# A nanobody against a DUF2185 domain-containing protein

The target was a DUF2185 domain-containing protein from Myroides.

Target sequence, possibly a single domain of the protein: MKIENEQENKAVITSRDIINGKSFISYVYYDEDGDWQFFDGETIKEQDAAVISIQQILTLDTSLRNLPEMEIDTCVTRNSVGDTWQIG

Starting nanobody, numbered sequentially rather than by an antibody scheme: QVQLQESGGGLVQAGGSLRLSCAASGSLSGIKQLDWDRQAPGKQRELVATIFTFGGTNYADSVKGRFTISRDNAKNTVYLQMNSLKPEDTAVYYCNAKRYRSVDSHDDYWGQGTQVTVSS

The two are predicted to dock like this:
Amino acid sequence: MKIENEQENKAVITSRDIINGKSFISYVYYDEDGDWQFFDGETIKEQDAAVISIQQILTLDTSLRNLPEMEIDTCVTRNSVGDTWQIG
Amino acid sequence: QVQLQESGGGLVQAGGSLRLSCAASGSLSGIKQLDWDRQAPGKQRELVATIFTFGGTNYADSVKGRFTISRDNAKNTVYLQMNSLKPEDTAVYYCNAKRYRSVDSHDDYWGQGTQVTVSS
Repeated sequence: MKIENEQENKAVITSRDIINGKSFISYVYYDEDGDWQFFDGETIKEQDAAVISIQQILTLDTSLRNLPEMEIDTCVTRNSVGDTWQIG
Repeated sequence: QVQLQESGGGLVQAGGSLRLSCAASGSLSGIKQLDWDRQAPGKQRELVATIFTFGGTNYADSVKGRFTISRDNAKNTVYLQMNSLKPEDTAVYYCNAKRYRSVDSHDDYWGQGTQVTVSS
């Protein structure tokens, strides 16, 4: 799945720090149900999670259009906003 | 269908502890979030704690530092550890699962609730 092909109003999960611009997305999970999760790392137990739309997360970070075609139950990571996504 | 069954409620003295359980069964595909809500007599139902399937948690300010939500994925069970209980915590506690259709729309699945009574 390419993220640009998702419906704009589809619910996705992210953190409030990402929404508020306090951190950047470095971890993307396309899960076993075909749903998206966006975090600033692999551990989120200290972060408040929030539900927003595909349109909202793409507005927050336009570099998500550079995500590869995602297979079910796969994740990708990067070290900085300008970096290429690495399959993990 | 998603089916939820709460247990572990009871009568406890102030300062005591209880652990609530919520066993989930049925079609769990697409369920990303489980909540504990509570409703005291004559009051509106209020959100107490949230856990996401990936492990993220949120708490109401009134319970932060006293309550802990956790899960056992092998048992499809979510727990609420309630410490330092106060009479104000007296309520029916409900488990809720959410399946989002979109950012603006979700289905809610509710358990039947379990009574928690905290005596002074």

Every structure and every verdict on binding here came from a prediction, not from a measurement.

## CDR2 and its neighbouring loops

The first mutant combined F52Y in CDR2 with S102E in CDR3. In the starting binder, Phe52 lay against the target's Ile13, Ala49 and Val51, while Ser102 rested on the target's Asn9. The model judged this mutant less likely to bind, so the starting design remained the reference, the best design so far on which each mutant was built. Tyr52 kept only Ala49, although Glu102 added a hydrogen bond to Asn9 and the binder's Arg101 gained a backbone hydrogen bond with the target's Ala11. A hydroxyl may have suited the nonpolar patch poorly, but the two edits could not be separated.

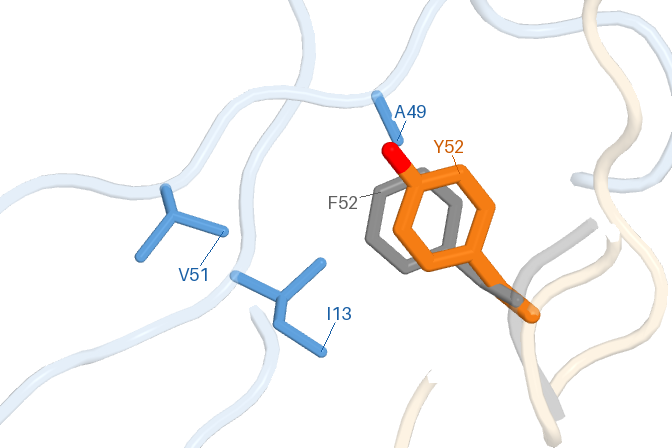
F52Y beside the target's Ile13, Ala49 and Val51, with the old side chain in gray, the new one in orange and target residues in blue. In every panel, a dashed line is a polar contact in that particular model; the description keeps to bonds found in a majority of the models.

Next came S29Q with T57Y. Ser29 in CDR1 had hydrogen-bonded to the target's Asp33, and Thr57 in CDR2 had only grazed the target's Lys45, Gln47 and Asp48. The predicted chance of binding stayed about the same, and neither edit was kept. Gln29 lost the hydrogen bond, Tyr57 leaned on the target's Glu46, and the binder's Asn58 gained a hydrogen bond to Asp48. A loss in one loop may have offset a gain in the other.

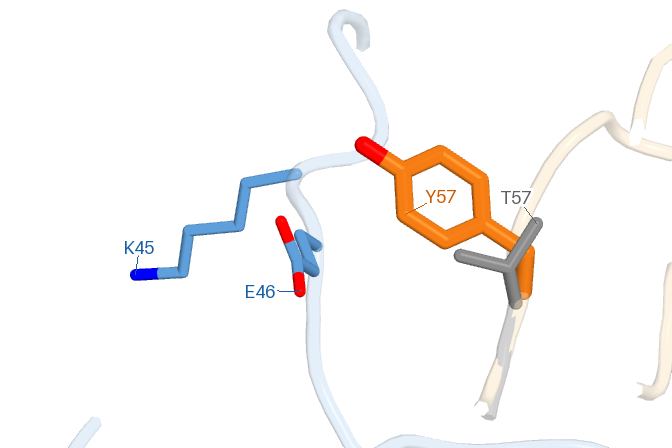
T57Y with the target's Lys45 and Glu46.

F54W enlarged a binder ring that sat among the target's Ile13, Gln37, Phe39, Ile44 and Ala49. By the model, the mutant was less likely to bind, and Phe54 stayed. Tryptophan touched the same residues, so the contacts did not explain the drop. Possibly the larger ring fitted this mostly hydrophobic site less comfortably.

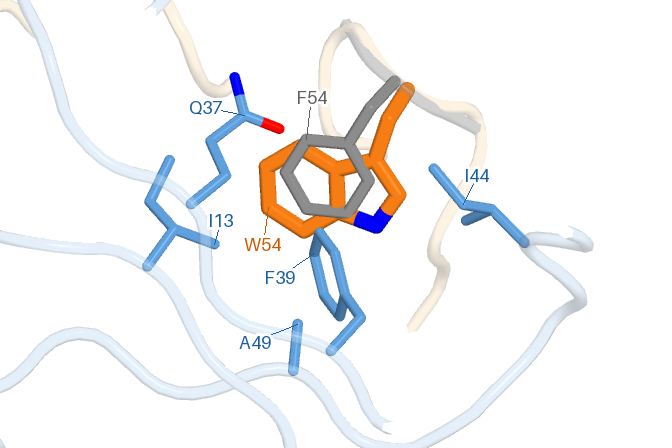
F54W among the target's Ile13, Gln37, Phe39, Ile44 and Ala49.

G56T was paired with Y100P. The binder's Gly56 had brushed the target's Ile44, and Tyr100 in CDR3 had covered the target's Ala11 and Val51. Binding became far less likely in the prediction, and both edits were dropped. The model could not place this nanobody with confidence, which left no new contacts to interpret. Proline removes both the aromatic ring and the backbone NH, and restricts a loop's shape, while branched threonine cannot adopt many conformations open to glycine. Either could have been responsible.

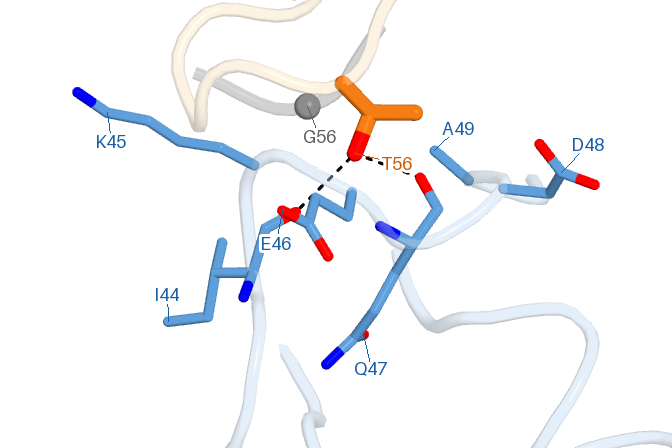
G56T beside the target's stretch from Ile44 to Ala49.

## Around the target's Asn9 and Val51

Another mutant carried G30T and S102I. The backbone of the binder's Gly30 had hydrogen-bonded to the target's Asp33, and its Ser102 had met the target's Asn9. This pair came out far less likely to bind and was set aside. No dependable arrangement of the complex emerged from the model. A side chain at position 30 might have distorted CDR1, or isoleucine might have been too bulky and nonpolar beside Asn9.

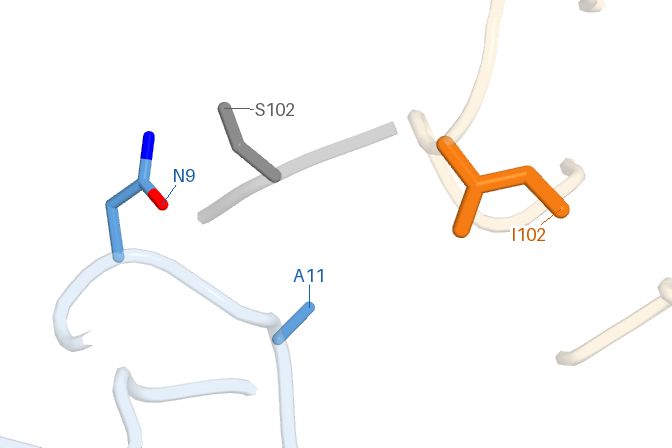
S102I, laid onto the reference's pose, near the target's Asn9 and Ala11.

F52R, made alone, replaced the binder ring that contacted the target's Ile13, Ala49 and Val51. The model rated it far less likely to bind, and the reference was unchanged. Its position on the target was too uncertain to read. Arginine's charged end needs water or polar partners, and these hydrocarbon side chains offer no such partnership, so the patch probably called for a nonpolar surface. That reading also fitted the earlier tyrosine mutant.

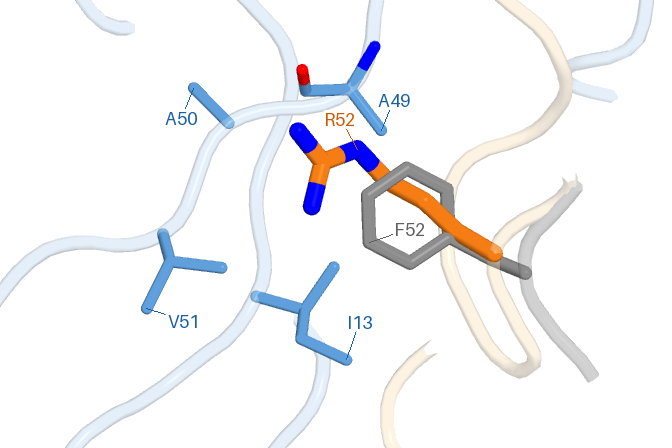
F52R, laid onto the reference's pose, with the target's Ile13, Ala49, Ala50 and Val51.

N58L and V103R were then tried together. The binder's Asn58 had hydrogen-bonded to the backbone of the target's Ala49. Its Val103 had paired backbones with the target's Asn9 and nestled against the target's Ile52 and Ser53. The mutant was predicted to be much less likely to bind and was discarded. Again the model settled on no trustworthy complex. Leucine cannot make asparagine's side-chain hydrogen bond, and arginine brought a charge toward Ile52, so both edits were plausible causes.

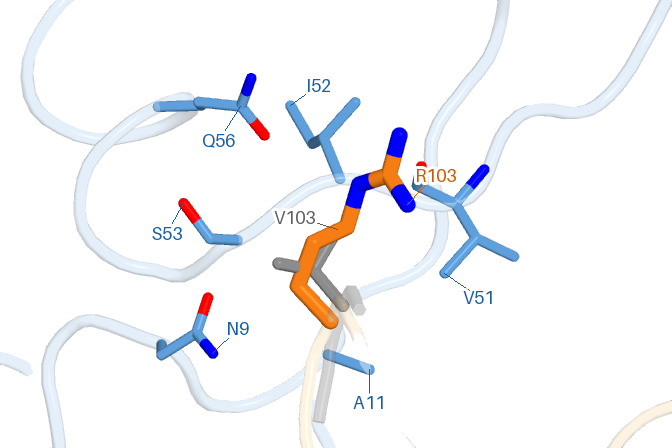
V103R with the target's Asn9, Ala11, Val51, Ile52, Ser53 and Gln56.

V103F exchanged that same valine, beside the target's Asn9, Ile52 and Ser53, for an aromatic residue. The model found it about as likely to bind as the reference, which kept Val103. Phe103 preserved the backbone hydrogen bond and the existing packing, and spread onto the target's Asn9 and Ala11. The site seemed to have room for a larger hydrophobic group, but touching more of the target brought no evident benefit.

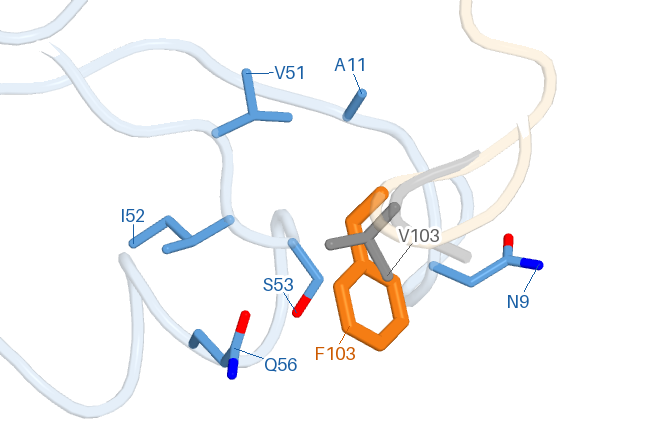
V103F with the target's Asn9, Ala11, Val51, Ile52, Ser53 and Gln56.

## The target's stretch from Ile44 to Val51

G56S gave a small polar side chain to the binder's Gly56, which had only skimmed the target's Ile44. The modelled likelihood of binding hardly moved, and the edit was not adopted. Ser56 hydrogen-bonded to the backbone of the target's Gln47 and Ala49. Such bonds replace ones that the same groups would make with water, which may be why they added so little.

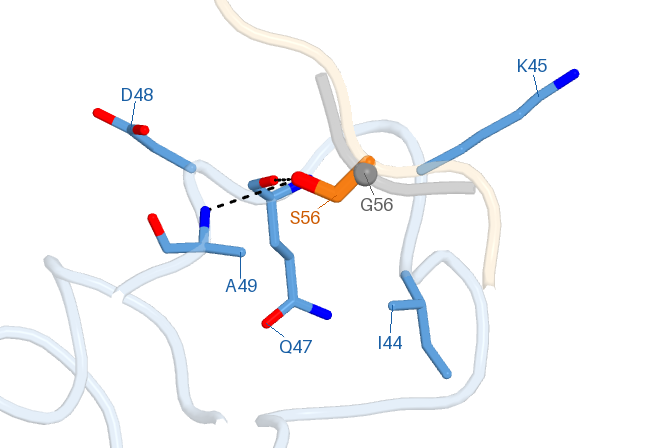
G56S beside the target's Ile44, Lys45, Gln47, Asp48 and Ala49.

Y100T shortened the CDR3 side chain that lay over the target's Ala11 and Val51. This mutant was less likely to bind, by the model, so Tyr100 remained. Threonine scarcely reached either residue, although the binder's Arg101 gained a backbone hydrogen bond with Ala11. The ring's coverage of this nonpolar surface was apparently worth more than the added bond.

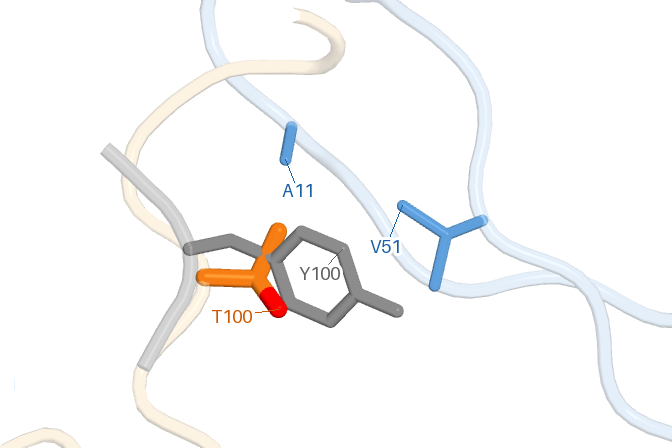
Y100T with the target's Ala11 and Val51.

F52W was combined with G56S, changing the binder's ring on the target's Ile13, Ala49 and Val51 along with its glycine near Ile44. The model scored the pair as more likely to bind, and it became the reference. Trp52 retained phenylalanine's partners, while Ser56 touched the target's Lys45 and hydrogen-bonded to the backbone of Gln47. The binder's Asn58 switched its hydrogen bond from the target's Ala49 to Asp48. Since G56S alone had changed little, the broader ring probably supplied the gain, by itself or in concert with the serine.

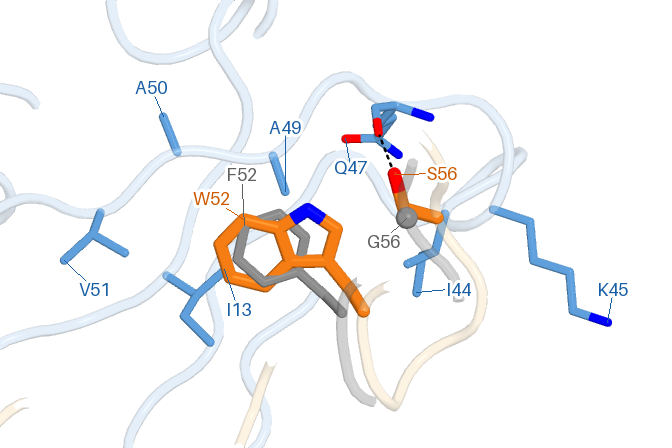
F52W and G56S with the target's Ile13, Ile44, Lys45, Gln47, Ala49, Ala50 and Val51.

## CDR1 and the target's aspartates

On this new reference, G30P was made with Y100E. The binder's Gly30 had offered a backbone hydrogen bond to the target's Asp33, and its Tyr100 had sat on the target's Ala11 and Val51. The computed chance of binding fell steeply, and neither edit survived. The model gave no reliable placement. Proline has no backbone NH to donate and might have reshaped CDR1, while glutamate put a charge where a ring had covered nonpolar residues.

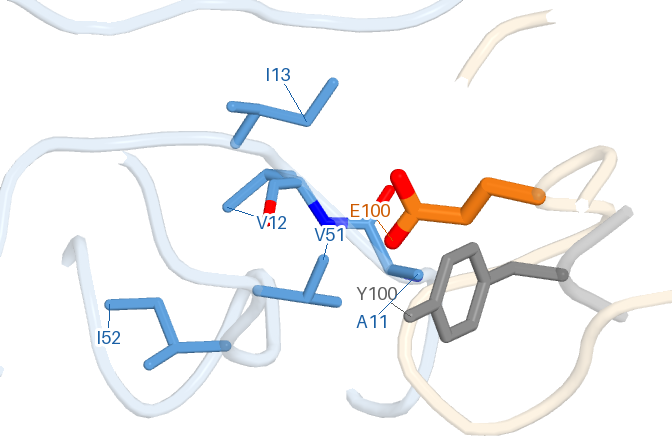
Y100E, laid onto the reference's pose, near the target's Ala11, Val12, Ile13, Val51 and Ile52.

K32S altered a CDR1 lysine that formed salt bridges with the target's Asp31, Asp33 and Asp35 and lay along Ile13 and Asp35. With this single edit the nanobody was far less likely to bind in the model, so Lys32 was retained. Ser32 kept only a faint contact with Ile13. Lysine's long chain carried a positive charge into a cluster of carboxylates, and serine had neither the reach nor the charge, which most likely explained the large loss.

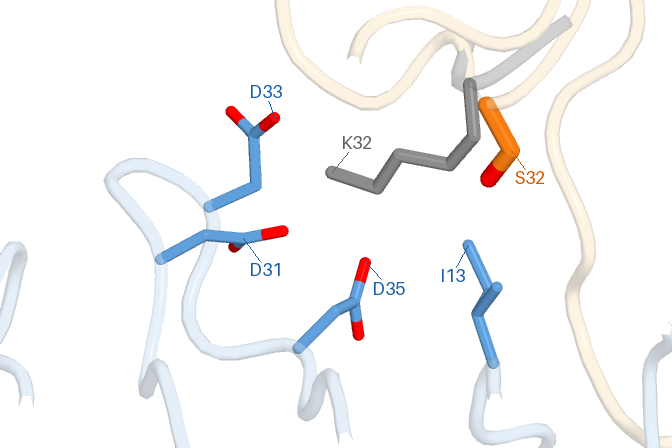
K32S with the target's Ile13, Asp31, Asp33 and Asp35.

## CDR2 along the target's Gln37 to Gln47

F54L came with Y100W. The binder's Phe54 had contacted the target's Ile13, Gln37, Phe39, Ile44 and Ala49, and its Tyr100 the target's Ala11 and Val51. Binding was predicted to be more likely, and both edits entered the reference. Leu54 now met the target's Tyr29, Gln37 and Phe39, and Trp100 rested on Val51. Elsewhere in the binder, Trp52 reached the target's Ala50, Thr53 hydrogen-bonded to Gln37 and Asn58 pressed against Asp48, while Ser56 lost its bond to Gln47. The smaller leucine may have let CDR2 settle differently as tryptophan kept a ring on Val51, but neither edit was tested alone.

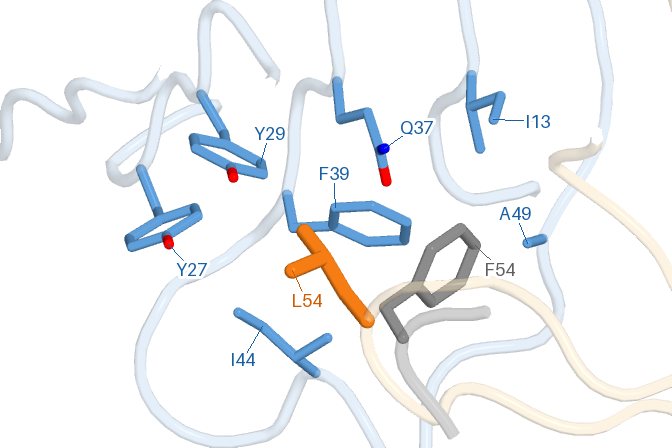
F54L among the target's Ile13, Tyr27, Tyr29, Gln37, Phe39, Ile44 and Ala49.

S29Q and T57Y were then revisited. In this reference, the binder's Ser29 only grazed the target's Asp33, and its Thr57 made slight contact with the target's Lys45, Gln47 and Asp48. The model now found the mutant more likely to bind, and it took over as the reference. Gln29 remained marginal, whereas Tyr57 lay against the target's Lys45 and Glu46 and formed backbone-to-backbone hydrogen bonds with Lys45 and Gln47. The binder's Leu54 and Ser56 gained backbone hydrogen bonds with the target's Thr43, though Asn58 lost contacts with Asp48 and Ala49.

The same pair had made little difference in the starting design. Perhaps the intervening edits had positioned CDR2 to run alongside the target's loop, and Ser29 no longer had a hydrogen bond to lose. The value of these edits depended on the sequence around them.

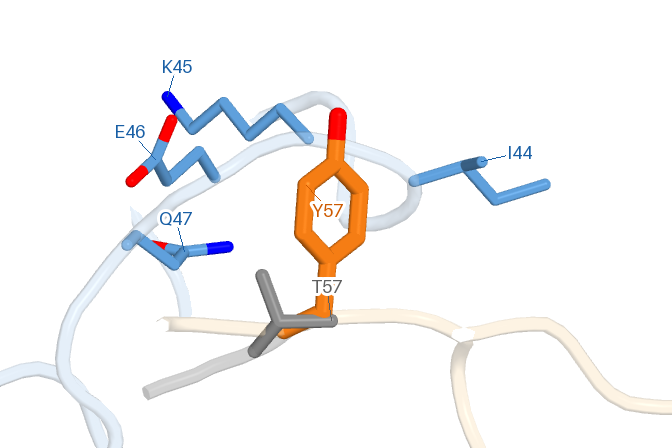
T57Y alongside the target's Ile44, Lys45, Glu46 and Gln47.

L54V and G55F changed adjacent binder residues. Leu54 had touched the target's Tyr29, Gln37, Phe39 and Thr43, with a backbone hydrogen bond to Thr43, and Gly55 had lightly met the target's Thr43, Ile44 and Lys45. By the model, this mutant was far less likely to bind, and the reference stood. Val54 kept only Gln37 and Phe39. Phe55 and Tyr57 both contacted Ile44, but Ser56 also lost its backbone bond to Thr43. The shorter valine, the bulk replacing glycine, or both probably disturbed the pairing of the two loops.

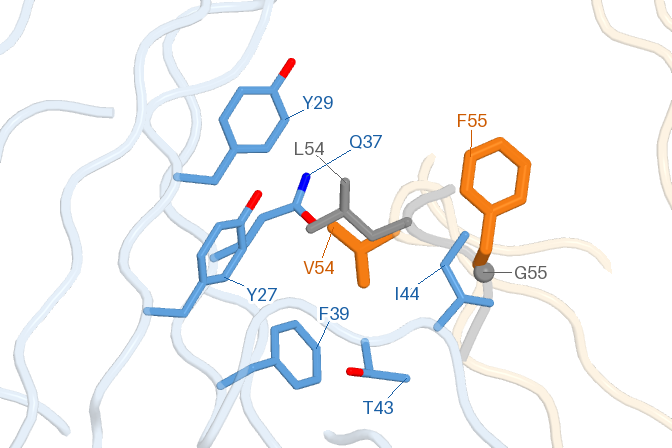
L54V and G55F with the target's Tyr27, Tyr29, Gln37, Phe39, Thr43 and Ile44.

W52F and Y57T restored two of the binder's starting residues. Trp52 had covered the target's Ile13, Ala49 and Val51, and Tyr57 had engaged the target's Lys45, Glu46 and Gln47. The reversal made binding less likely in the prediction, so Trp52 and Tyr57 stayed. Phe52 touched the same residues as tryptophan, while Thr57 paired its backbone with Gln47 and Ala49 and gave up the contacts with Lys45 and Glu46. Among other shifts, the binder's Leu54 traded the target's Thr43 for Ile44, and its Lys32 traded packing against Ile13 for Asp33. The larger aromatics seemed to favor a better seating of CDR2, although their separate shares were unresolved.

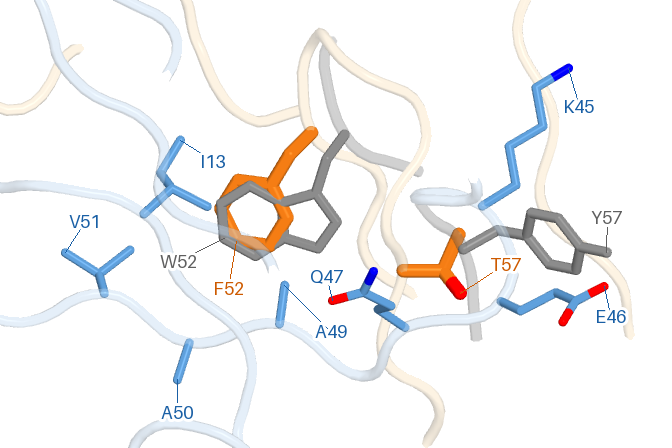
Y57T and W52F with the target's Ile13, Lys45, Glu46, Gln47, Ala49, Ala50 and Val51.

T53S removed a methyl group from the binder's Thr53, which by then had only a glancing contact with the target's Gln37. The mutant was more likely to bind, according to the model, and the edit was kept. The new serine hydrogen-bonded to Gln37. Without the branch, its hydroxyl may have turned more freely toward the glutamine's amide.

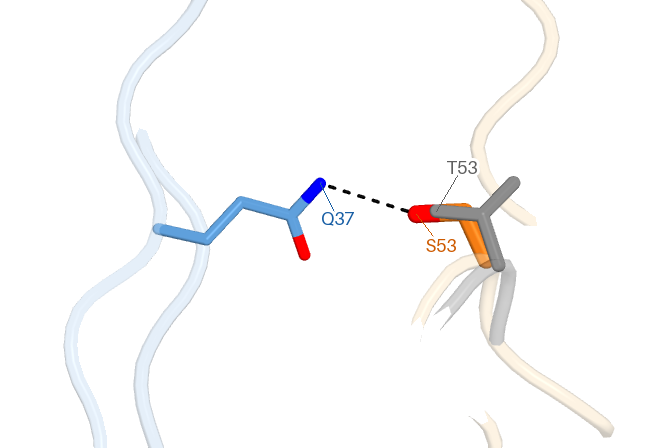
T53S beside the target's Gln37.

## The whole interface

That mutant was the best design overall, and the model considered it far more likely to bind than the starting nanobody. It carried S29Q, F52W, T53S, F54L, G56S, T57Y and Y100W.

Final sequence: QVQLQESGGGLVQAGGSLRLSCAASGSLQGIKQLDWDRQAPGKQRELVATIWSLGSYNYADSVKGRFTISRDNAKNTVYLQMNSLKPEDTAVYYCNAKRWRSVDSHDDYWGQGTQVTVSS

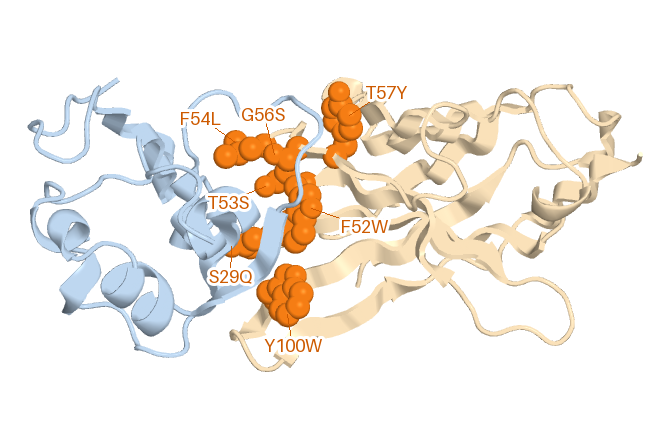
The whole final complex, with the target in pale blue, the binder in pale orange and the side chains that differ from the start as orange spheres.

The final interface was predicted with confidence. The predictions favored a long, positively charged side chain at binder position 32, facing the target's Asp31, Asp33 and Asp35. They also favored broad aromatic rings on the nonpolar strand surface, with the binder's Trp52 over the target's Ile13 and Ala49 to Val51, and its Trp100 on Val51. At binder position 103, valine or phenylalanine served about equally beside the target's Ile52, with the backbone bonded to Asn9.

Along the rest of CDR2, the favored combination was a small hydroxyl at 53 for the target's Gln37, leucine at 54 against its Tyr29 and Phe39, glycine at 55, serine at 56 and tyrosine at 57. This segment paired backbones with the target's Thr43, Lys45 and Gln47. Beyond it, the binder's Asn58 hydrogen-bonded to the target's Asp48, while its Tyr59 and framework Lys64 met the target's Glu46, the lysine through a salt bridge.

Single edits argued against serine at binder position 32, arginine at 52, tryptophan at 54 and threonine at 100. With less certainty, because they came in pairs, the predictions also disfavored replacing Gly30 or Gly55, putting proline or glutamate at 100, and putting arginine at 103. Overall they favored a binder that matched the aspartates with a positive charge, covered the nonpolar strands with rings, and let CDR2 lie close along the target's loop.